The binder, a nanobody, covered a patch of an intracellular sulfur oxidation DsrE/DsrF family protein from Pseudomonadota. That surface was made of a stretch near the N-terminus, short loops, the end of a helix and the strands beside them, with charged side chains scattered among small nonpolar ones.

Target sequence: MTILRRWFAAILLSLLSCTAAQGAQKEEKVVYHVNDASNATAALRNIRNHLDASPQATIVLVAHGPGIDFLLDGAIDKQGTPYDVVVRELVKRGVSFRVCNNTLQGRNIDRQRVLPEAVIVPSGVAELSRLQAQEGYVYIKP

Starting nanobody: QVQLQESGGGLVQAGGSLRLSCAASGSDSIIVRMGWYRQAPGKQREFVAISVGDKTKYAGSVKGRFTISRDNAKNTVYLQMNSLEPEDTAVYYCNVLNIEGLYWGQGTQVTVSA

The predicted pose of the binder on its target:
Amino acid sequence: MTILRRWFAAILLSLLSCTAAQGAQKEEKVVYHVNDASNATAALRNIRNHLDASPQATIVLVAHGPGIDFLLDGAIDKQGTPYDVVVRELVKRGVSFRVCNNTLQGRNIDRQRVLPEAVIVPSGVAELSRLQAQEGYVYIKP
Amino acid sequence: QVQLQESGGGLVQAGGSLRLSCAASGSDSIIVRMGWYRQAPGKQREFVAISVGDKTKYAGSVKGRFTISRDNAKNTVYLQMNSLEPEDTAVYYCNVLNIEGLYWGQGTQVTVSA
């Protein structure tokens, strides 16, 4: 009788410990790094799934180098699907898309080519660093 | 340039209700998300509720007791807090998100006495 009560008490304490951890959620801030447009479709899908699971997450995508190409006017994926529809959907859900100006200048790309929903920043890598070091963003590279 | 003004906090006995409001002004862009966080002394700021598009989400600790709503014409978000418990005592912050960034209010104190 007393041995069985010890086992039930231990099981109940274990269950209580597990349930107590579910209530608190910290501010969730995430930066997605895209340095190659071949990963853009996966990044956009990951962000959509992330927001479906955690609509409270604050999401920034930073693109630089070849990664900016999917944020230029008229950009399409390998199947011919336009990126701008998904980008606009995600902006309406609060995602900020940030494009490296140093990349635009180095590739002689006119700033008018960047989708109007995107934000141009001076340096993509500096923006990635600032968001993590100064604002506590968690880093993801799809 | 976005300015947030919370109101509606105060002292209430356990089991009571409060309604918080937060008015946003000065946004040049559409506000895509409005939400509430809270911070008890010595703890990290924690999620309470958000409204984005036609969707809402609640922290598990407040689900069923708290209701978020917003008036997009006034850029105002509300938090109806029912069945308040001493553990709900905190400074409540609203936040808003537009394309330019995330903005925080200065907070309103909610104190729930036993």
């Amino acid at each position: 009788m007393t041995i069985l009560r010890r086992w039930f008490a231990a099981i109940l304490l274990s269950l209580l410990s597990c349930t107590a951890a579910q209530g608190a959620q910290k501010e969730e801030k995430v930066v997605y790094h895209v340095n190659d447009a071949s990963n853009a479709t996966a990044a956009l899908r990951n962000i959509r799934n992330h927001l479906d699971a955690s609509p409270q997450a604050t999401i920034v995508l930073v693109a630089h180098g070849p990664g900016i190409d999917f944020l230029l006017d008229g950009a399409i994926d390998k199947q011919g699907t336009p990126y701008d529809v998904v980008v606009r959907e995600l902006v309406k859900r609060g995602v900020s898309f940030r494009v490296c100006n140093n990349t635009l200048q180095g590739r002689n790309i006119d700033r008018q080519r960047v989708l109007p929903e995107a934000v141009i920043v001076p340096s993509g890598v500096a923006e990635l660093s600032r968001l993590q070091a100064q604002e506590g963003y968690v880093y993801i590279k799809p | 340039q976005v300015q947030l003004q919370e109101s509606g906090g105060g002292l209430v006995q356990a089991g009571g209700s409060l309604r918080l409001s937060c008015a946003a002004s000065g946004s040049d862009s559409i506000i895509v998300r409005m939400g509430w966080y809270r911070q008890a002394p010595g703890k990290q700021r924690e999620f309470v509720a958000i409204s984005v598009g036609d969707k809402t989400k609640y922290a598990g600790s407040v689900k069923g007791r708290f209701t978020i709503s917003r008036d997009n014409a006034k850029n105002t978000v509300y938090l109806q807090m029912n069945s308040l418990e001493p553990e709900d005592t905190a400074v409540y912050y609203c936040n808003v998100l537009n394309i330019e960034g995330l903005y925080w209010g200065q907070g309103t104190q909610v104190t729930v006495s036993a």

All structures and binding changes here were computed, and none was confirmed by measurement. Numbering ran sequentially along each chain, not by an antibody scheme. Every swap was made in the binder, and each trial was compared with the incumbent, the best design up to that point.

In the starting model, binder R33 (CDR1) hydrogen-bonded to target T58 and the backbone of Q56 and A57. In CDR2, I50 lay against target P55 and Q56, V52 against R93, and K57 against P55. Binder V32 and L97 met target G94, and I99 met V119. From the framework, F47 made a backbone hydrogen bond with target Q25, while Y37 and W104 rested on target E27.

## Trial 1: E100A

After E100A, the binder was predicted to match the incumbent in affinity. Neither glutamate nor alanine at this CDR3 position kept a steady contact with the target, so removing the charge apparently cost little and gained little. The starting design remained the incumbent.

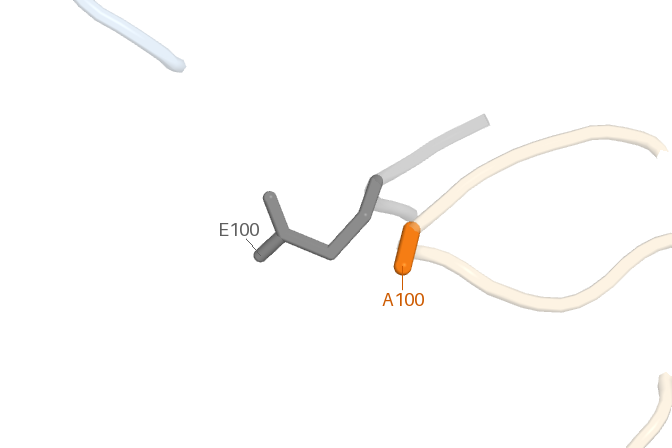
E100A, with no target residue near enough to draw; close-ups show the old side chain in gray, the new in orange and target residues in blue. The close-ups each come from a single predicted structure, whose polar contacts are dashed; the text goes by what most predictions agree on, which may be fewer bonds.

## Trial 2: V32W/V52I/L97Y

The affinity of V32W/V52I/L97Y was estimated to be far below the incumbent's. Binder V32 and L97 had both rested on target G94, and V52 on R93. The variant could not be placed reliably on the target. Two large aromatics may have crowded the surface around the glycine, though no swap was tested alone.

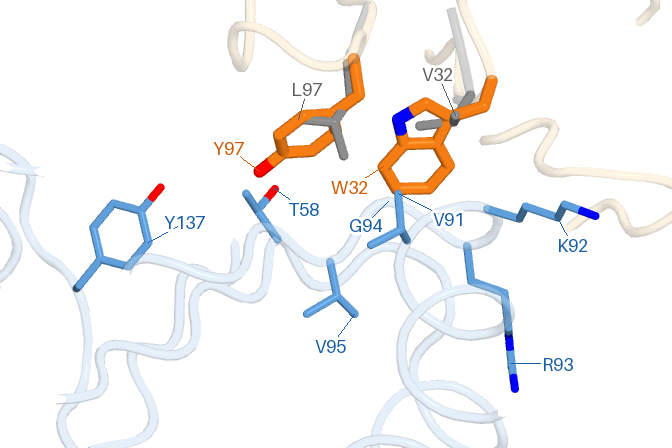
V32W and L97Y overlaid on the earlier pose, near target T58, R93 and G94.

## Trial 3: K57H

K57H brought a large predicted improvement over the incumbent. In CDR2, the lysine had touched target P55 and hydrogen-bonded to Q56 and the backbone of target A53. Histidine kept only the proline contact, and binder V32 lost its packing on target G94. A compact, mostly neutral ring may suit proline better than a flexible cation, but the contacts alone did not explain the gain. K57H was carried forward.

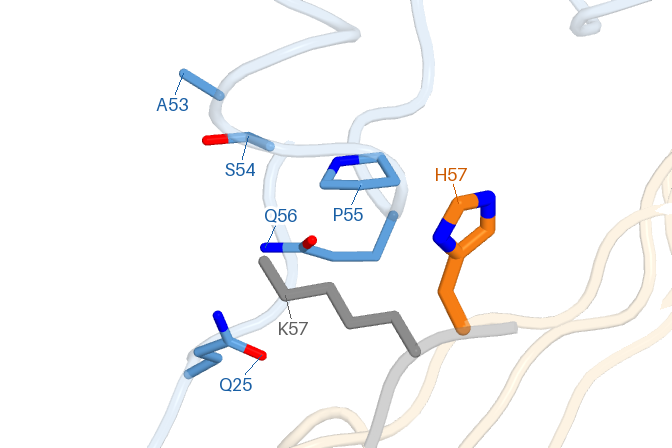
K57H beside target A53, P55 and Q56.

## Trial 4: R33K/I50T/G53F

For R33K/I50T/G53F, the predicted outcome was a large loss of affinity. Binder R33 had hydrogen-bonded to target T58 and the A57 backbone, I50 had lain against Q56, and G53 had grazed K92. No dependable binding mode emerged. Lysine keeps arginine's charge but lacks its broad hydrogen-bonding group, one possible cause alongside the more polar threonine and the bulky phenylalanine.

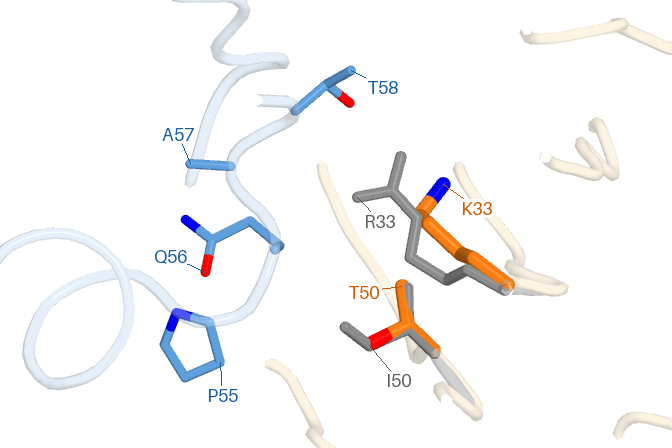
R33K and I50T overlaid on the earlier pose, near target P55, Q56, A57 and T58.

## Trial 5: D28I/H57S/L102E

With D28I/H57S/L102E, computed affinity fell steeply. Binder D28 in CDR1 had no lasting contact, H57 had rested on target P55, and L102 in CDR3 had only brushed E27, K29 and T58. The variant's placement was uncertain. Serine removed the ring facing the proline, and glutamate could have been repelled by target E27.

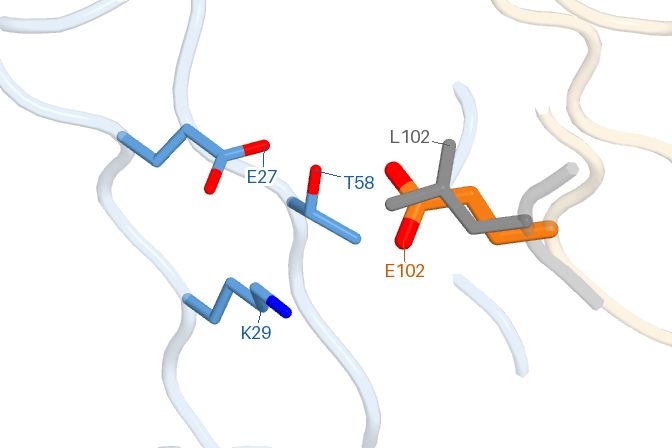
L102E beside target E27, K29 and T58.

## Trial 6: V52I/H57Y/L97N

Taken together, V52I/H57Y/L97N appeared to disfavor binding strongly in the prediction. Binder I52 still met target R93, Y57 still met P55, and V32 gained a contact with K92. N97, however, only skimmed target G94, where leucine had sat firmly. Trading that nonpolar contact for an amide plausibly hurt, although the other two swaps could have contributed.

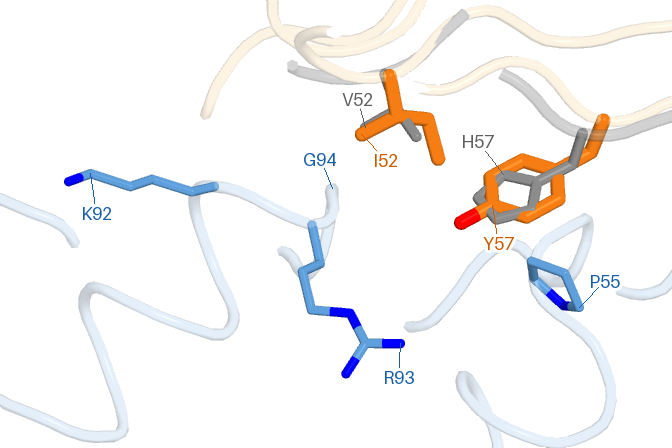
V52I and H57Y near target P55, K92, R93 and G94.

## Trial 7: R33T/H57F/L102N

After R33T/H57F/L102N, the binder was expected to have much lower affinity than the incumbent, and its position on the target was unresolved. Threonine was probably too short to reach target A57 and T58 as R33 had. The effects of phenylalanine facing target P55, and of asparagine replacing the loosely engaged L102, could not be separated from that.

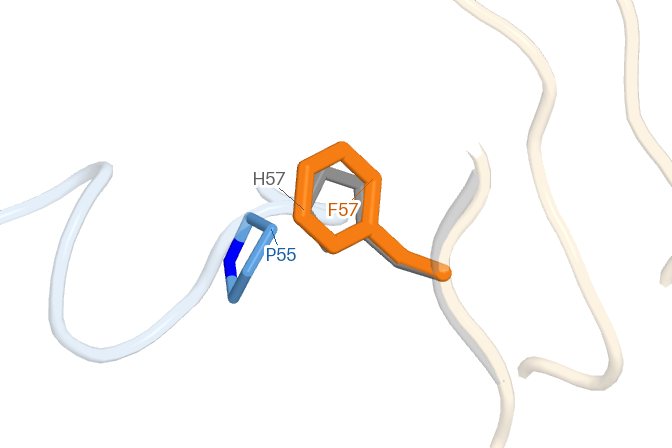
H57F overlaid on the earlier pose, beside target P55.

## Trial 8: V32T/D54G/L102R

The affinity of V32T/D54G/L102R was estimated to be higher than the incumbent's. Where leucine had made glancing contacts, binder R102 formed salt bridges with target E27 and E135, despite the like charge of K29 nearby. T32 settled against target V91, which valine had only grazed, and L97 gained a contact with T58. Position 54 in CDR2 had no steady contact before or after. The salt bridges offered a likely explanation, but no variant isolated them. All three swaps were carried forward.

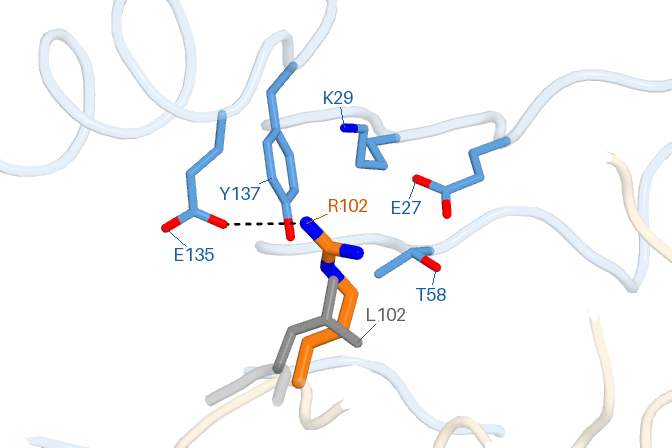
L102R among target E27, K29, T58, E135 and Y137.

## Trial 9: I50N/L97Y/I99Y

I50N/L97Y/I99Y registered a large predicted decline from the incumbent, with no trustworthy model of the complex. Binder I50 had lain against target Q56 and L97 against T58, while I99 had touched E117 and V119 and made a backbone hydrogen bond to S96. Replacing three aliphatic side chains with an amide and two tyrosines may have spoiled their close fit.

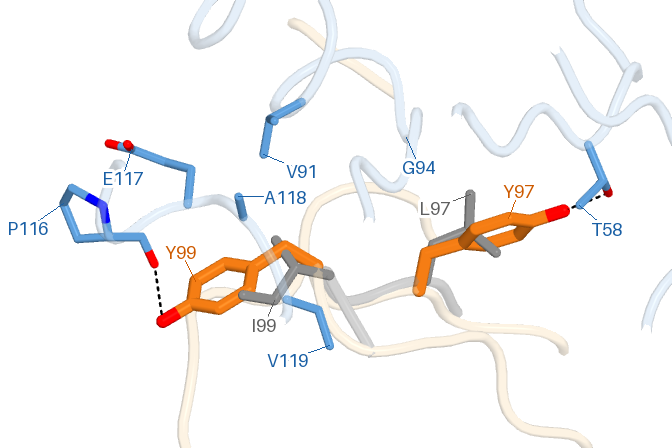
I99Y and L97Y near target T58, G94, E117 and V119.

## Trial 10: G54D/H57K/R102L

For G54D/H57K/R102L, the predicted outcome was a sharp loss of affinity. These swaps restored three starting residues, removing the histidine on target P55 and the arginine that bridged E27 and E135. Position 54 had been free of steady contacts. The variant could not be positioned with confidence, a result consistent with the earlier gains but silent on each swap's share.

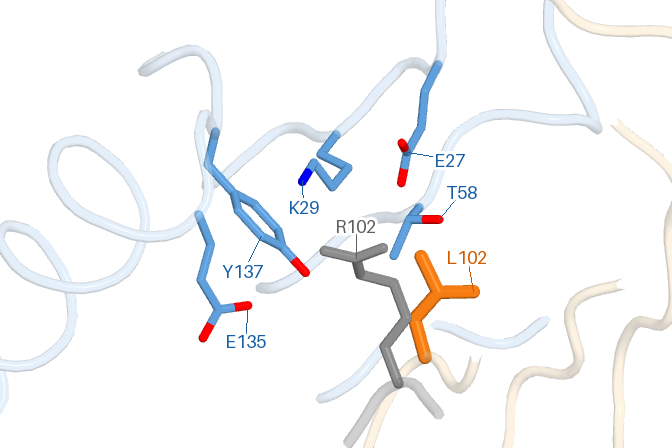
R102L near target E27, K29 and E135.

## Trial 11: V52Y

With V52Y, computed affinity dropped far below the incumbent's. Valine had fitted against target R93 at the end of the helix, and with tyrosine no reliable binding arrangement was found. This single swap was enough to cause the loss, suggesting that the site had little room for a large ring.

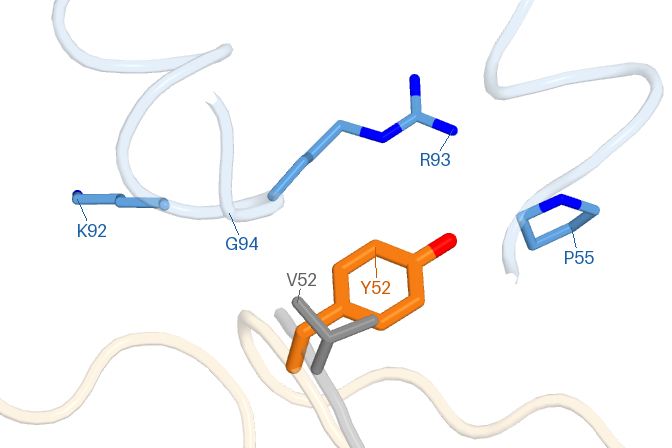
V52Y near target P55, K92, R93 and G94.

## Trial 12: T32D/R33Y/G53I

As a set, T32D/R33Y/G53I was predicted to work strongly against binding. Binder T32 had rested on target V91, R33 had hydrogen-bonded to Q56, A57 and T58, and G53 had lain just within reach of K92. The variant's orientation was uncertain. A charge beside the valine, the missing arginine and added bulk near the helix were all plausible causes.

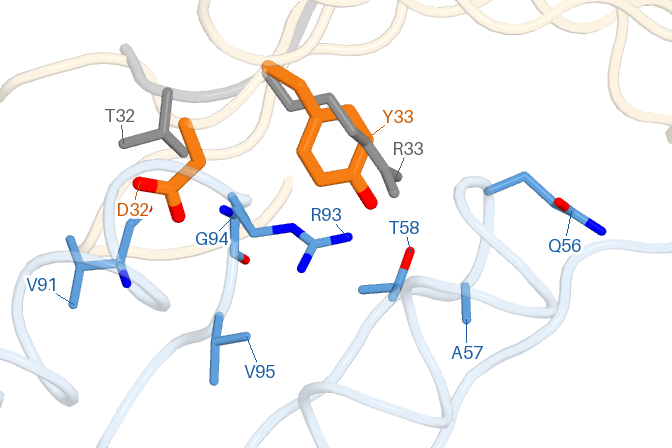
R33Y and T32D overlaid on the earlier pose, near target Q56, A57, T58 and V91.

## Trial 13: H57V

After H57V, the binder was expected to lose a great deal of affinity. Valine still touched target P55, but binder L97 lost its contact with T58. Simply touching the proline with a neutral side chain was evidently insufficient. Histidine's flat shape may have helped seat the rest of the binder.

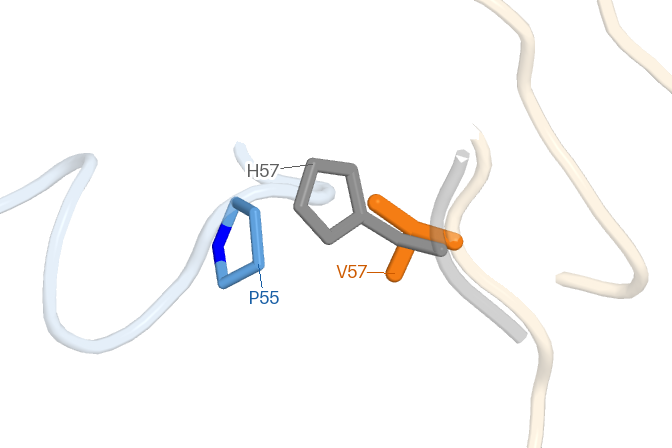
H57V beside target P55.

## Trial 14: R33Y/I50V/R102K

The affinity of R33Y/I50V/R102K was estimated to be much lower than the incumbent's, and the complex could not be modelled reliably. Tyrosine replaced the arginine bonded to target Q56, A57 and T58, while valine shortened the side chain against Q56. Lysine kept the positive charge facing E27 and E135, but whether it could stand in for R102 remained open.

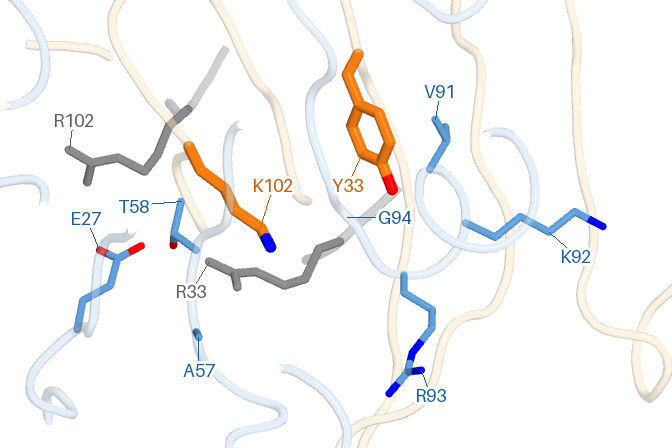
R102K and R33Y near target E27, A57, T58 and G94.

## Trial 15: V52W/I99T/E100I

V52W/I99T/E100I showed a large computed decline from the incumbent, with no well-defined placement. Binder V52 had met target R93, and both I99 and E100 had by then been resting on V119. Tryptophan probably crowded position 52, as tyrosine seemed to, and threonine offered V119 less nonpolar surface. The effect of I100 could not be read separately.

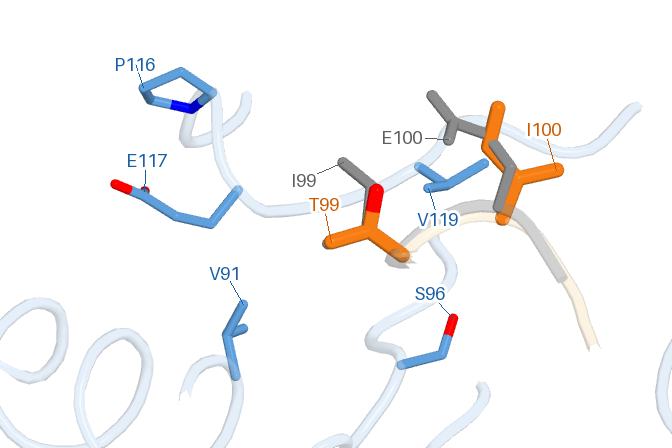
I99T and E100I near target S96, E117 and V119.

## Trial 16: S29Y/G53A/E100A

For S29Y/G53A/E100A, the predicted outcome was a gain of affinity. Binder A53 packed against target R93, whereas glycine had only brushed K92. A100 drew back from V119 to light contact with it and R98, and position 29 in CDR1 had no steady contact either way. E100A had been neutral in the starting design, so the methyl added at 53 was a plausible source of the gain, though it was not isolated. All three swaps were carried forward.

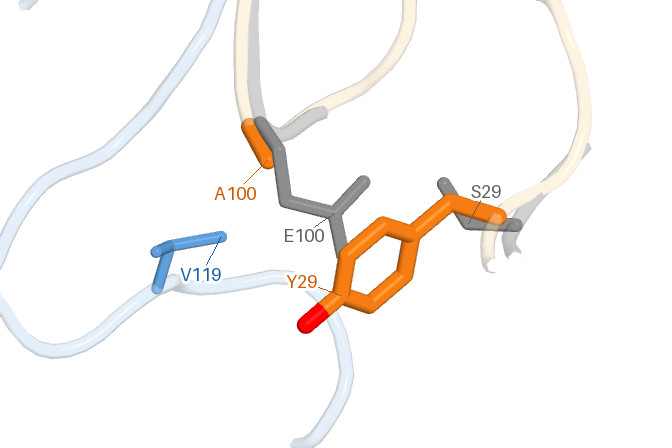
E100A and S29Y, with target V119.

## Trial 17: R33H/V52I/L97F

With R33H/V52I/L97F, computed affinity fell markedly, and the binding mode was left in doubt. Histidine probably lacked the reach of R33 toward target Q56, A57 and T58. The other swaps enlarged side chains already fitted against the target, V52 at R93 and L97 at T58 and G94, so crowding was also possible.

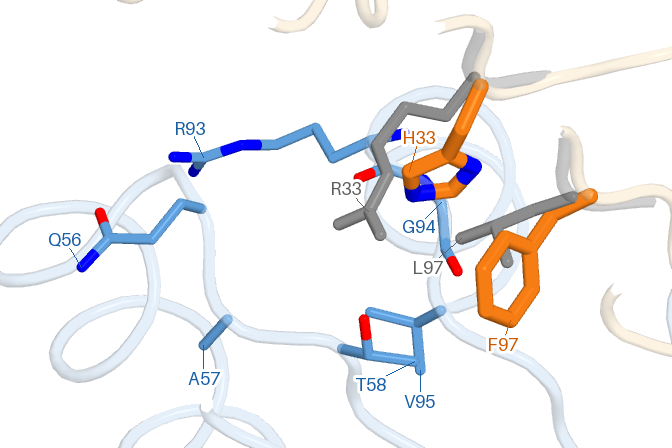
R33H and L97F overlaid on the earlier pose, near target Q56, A57, T58 and G94.

## Trial 18: A100N

Taken on its own, A100N appeared to disfavor binding in the prediction. Asparagine, like alanine, made only light contact with target R98 and V119, so the contacts did not account for the decline. The incumbent kept its alanine.

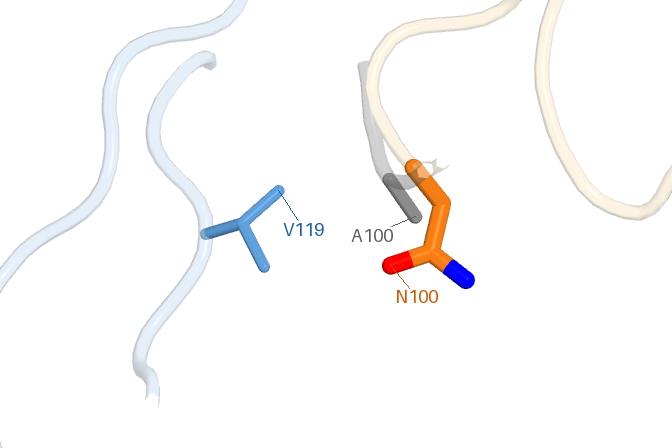
A100N beside target V119.

## What the target wanted from a binder

The best design came from trial 16 and carried S29Y/V32T/G53A/D54G/K57H/E100A/L102R. It was predicted to bind far better than the start, with a confidently modelled interface.

Final nanobody: QVQLQESGGGLVQAGGSLRLSCAASGSDYIITRMGWYRQAPGKQREFVAISVAGKTHYAGSVKGRFTISRDNAKNTVYLQMNSLEPEDTAVYYCNVLNIAGRYWGQGTQVTVSA

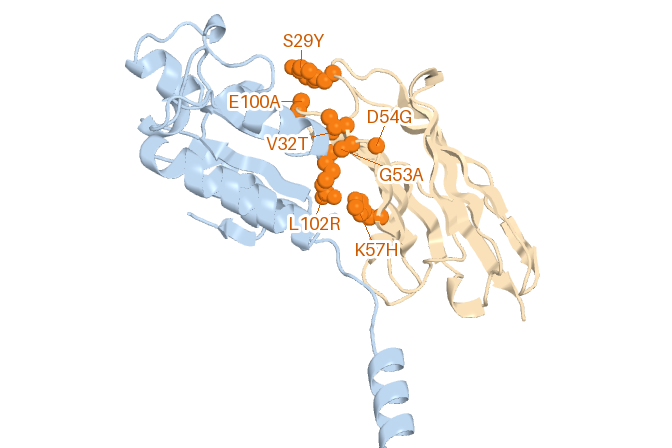
The final complex, with the target in pale blue, the binder in pale orange and side chains that differ from the start as orange spheres.

The predictions favored two binder arginines: R33, hydrogen-bonding to target T58 and the backbone of Q56 and A57, and R102, pairing with target E27 and E135. Every variant that removed either fared far worse, though always with other swaps present. Histidine at 57, against target P55, had direct support, beating both lysine and valine in single swaps.

Elsewhere the predictions favored small or medium aliphatic side chains: I50 on target Q56, V52 and A53 on R93, L97 on T58 and G94, and I99 on V119, with its backbone bonded to S96. The framework supplied further contacts, unchallenged by any swap, with Y37 and W104 on target E27, E46 on A24, and F47 on Q25 and Q56.

The clearest swaps to avoid were tyrosine at 52, lysine or valine at 57 and, less severely, asparagine at 100. On the weaker evidence of combined swaps, the predictions also argued against bulky side chains at 32, 53 and 97, polar replacements at 50, 97 and 99, and an acid at 102 facing target E27.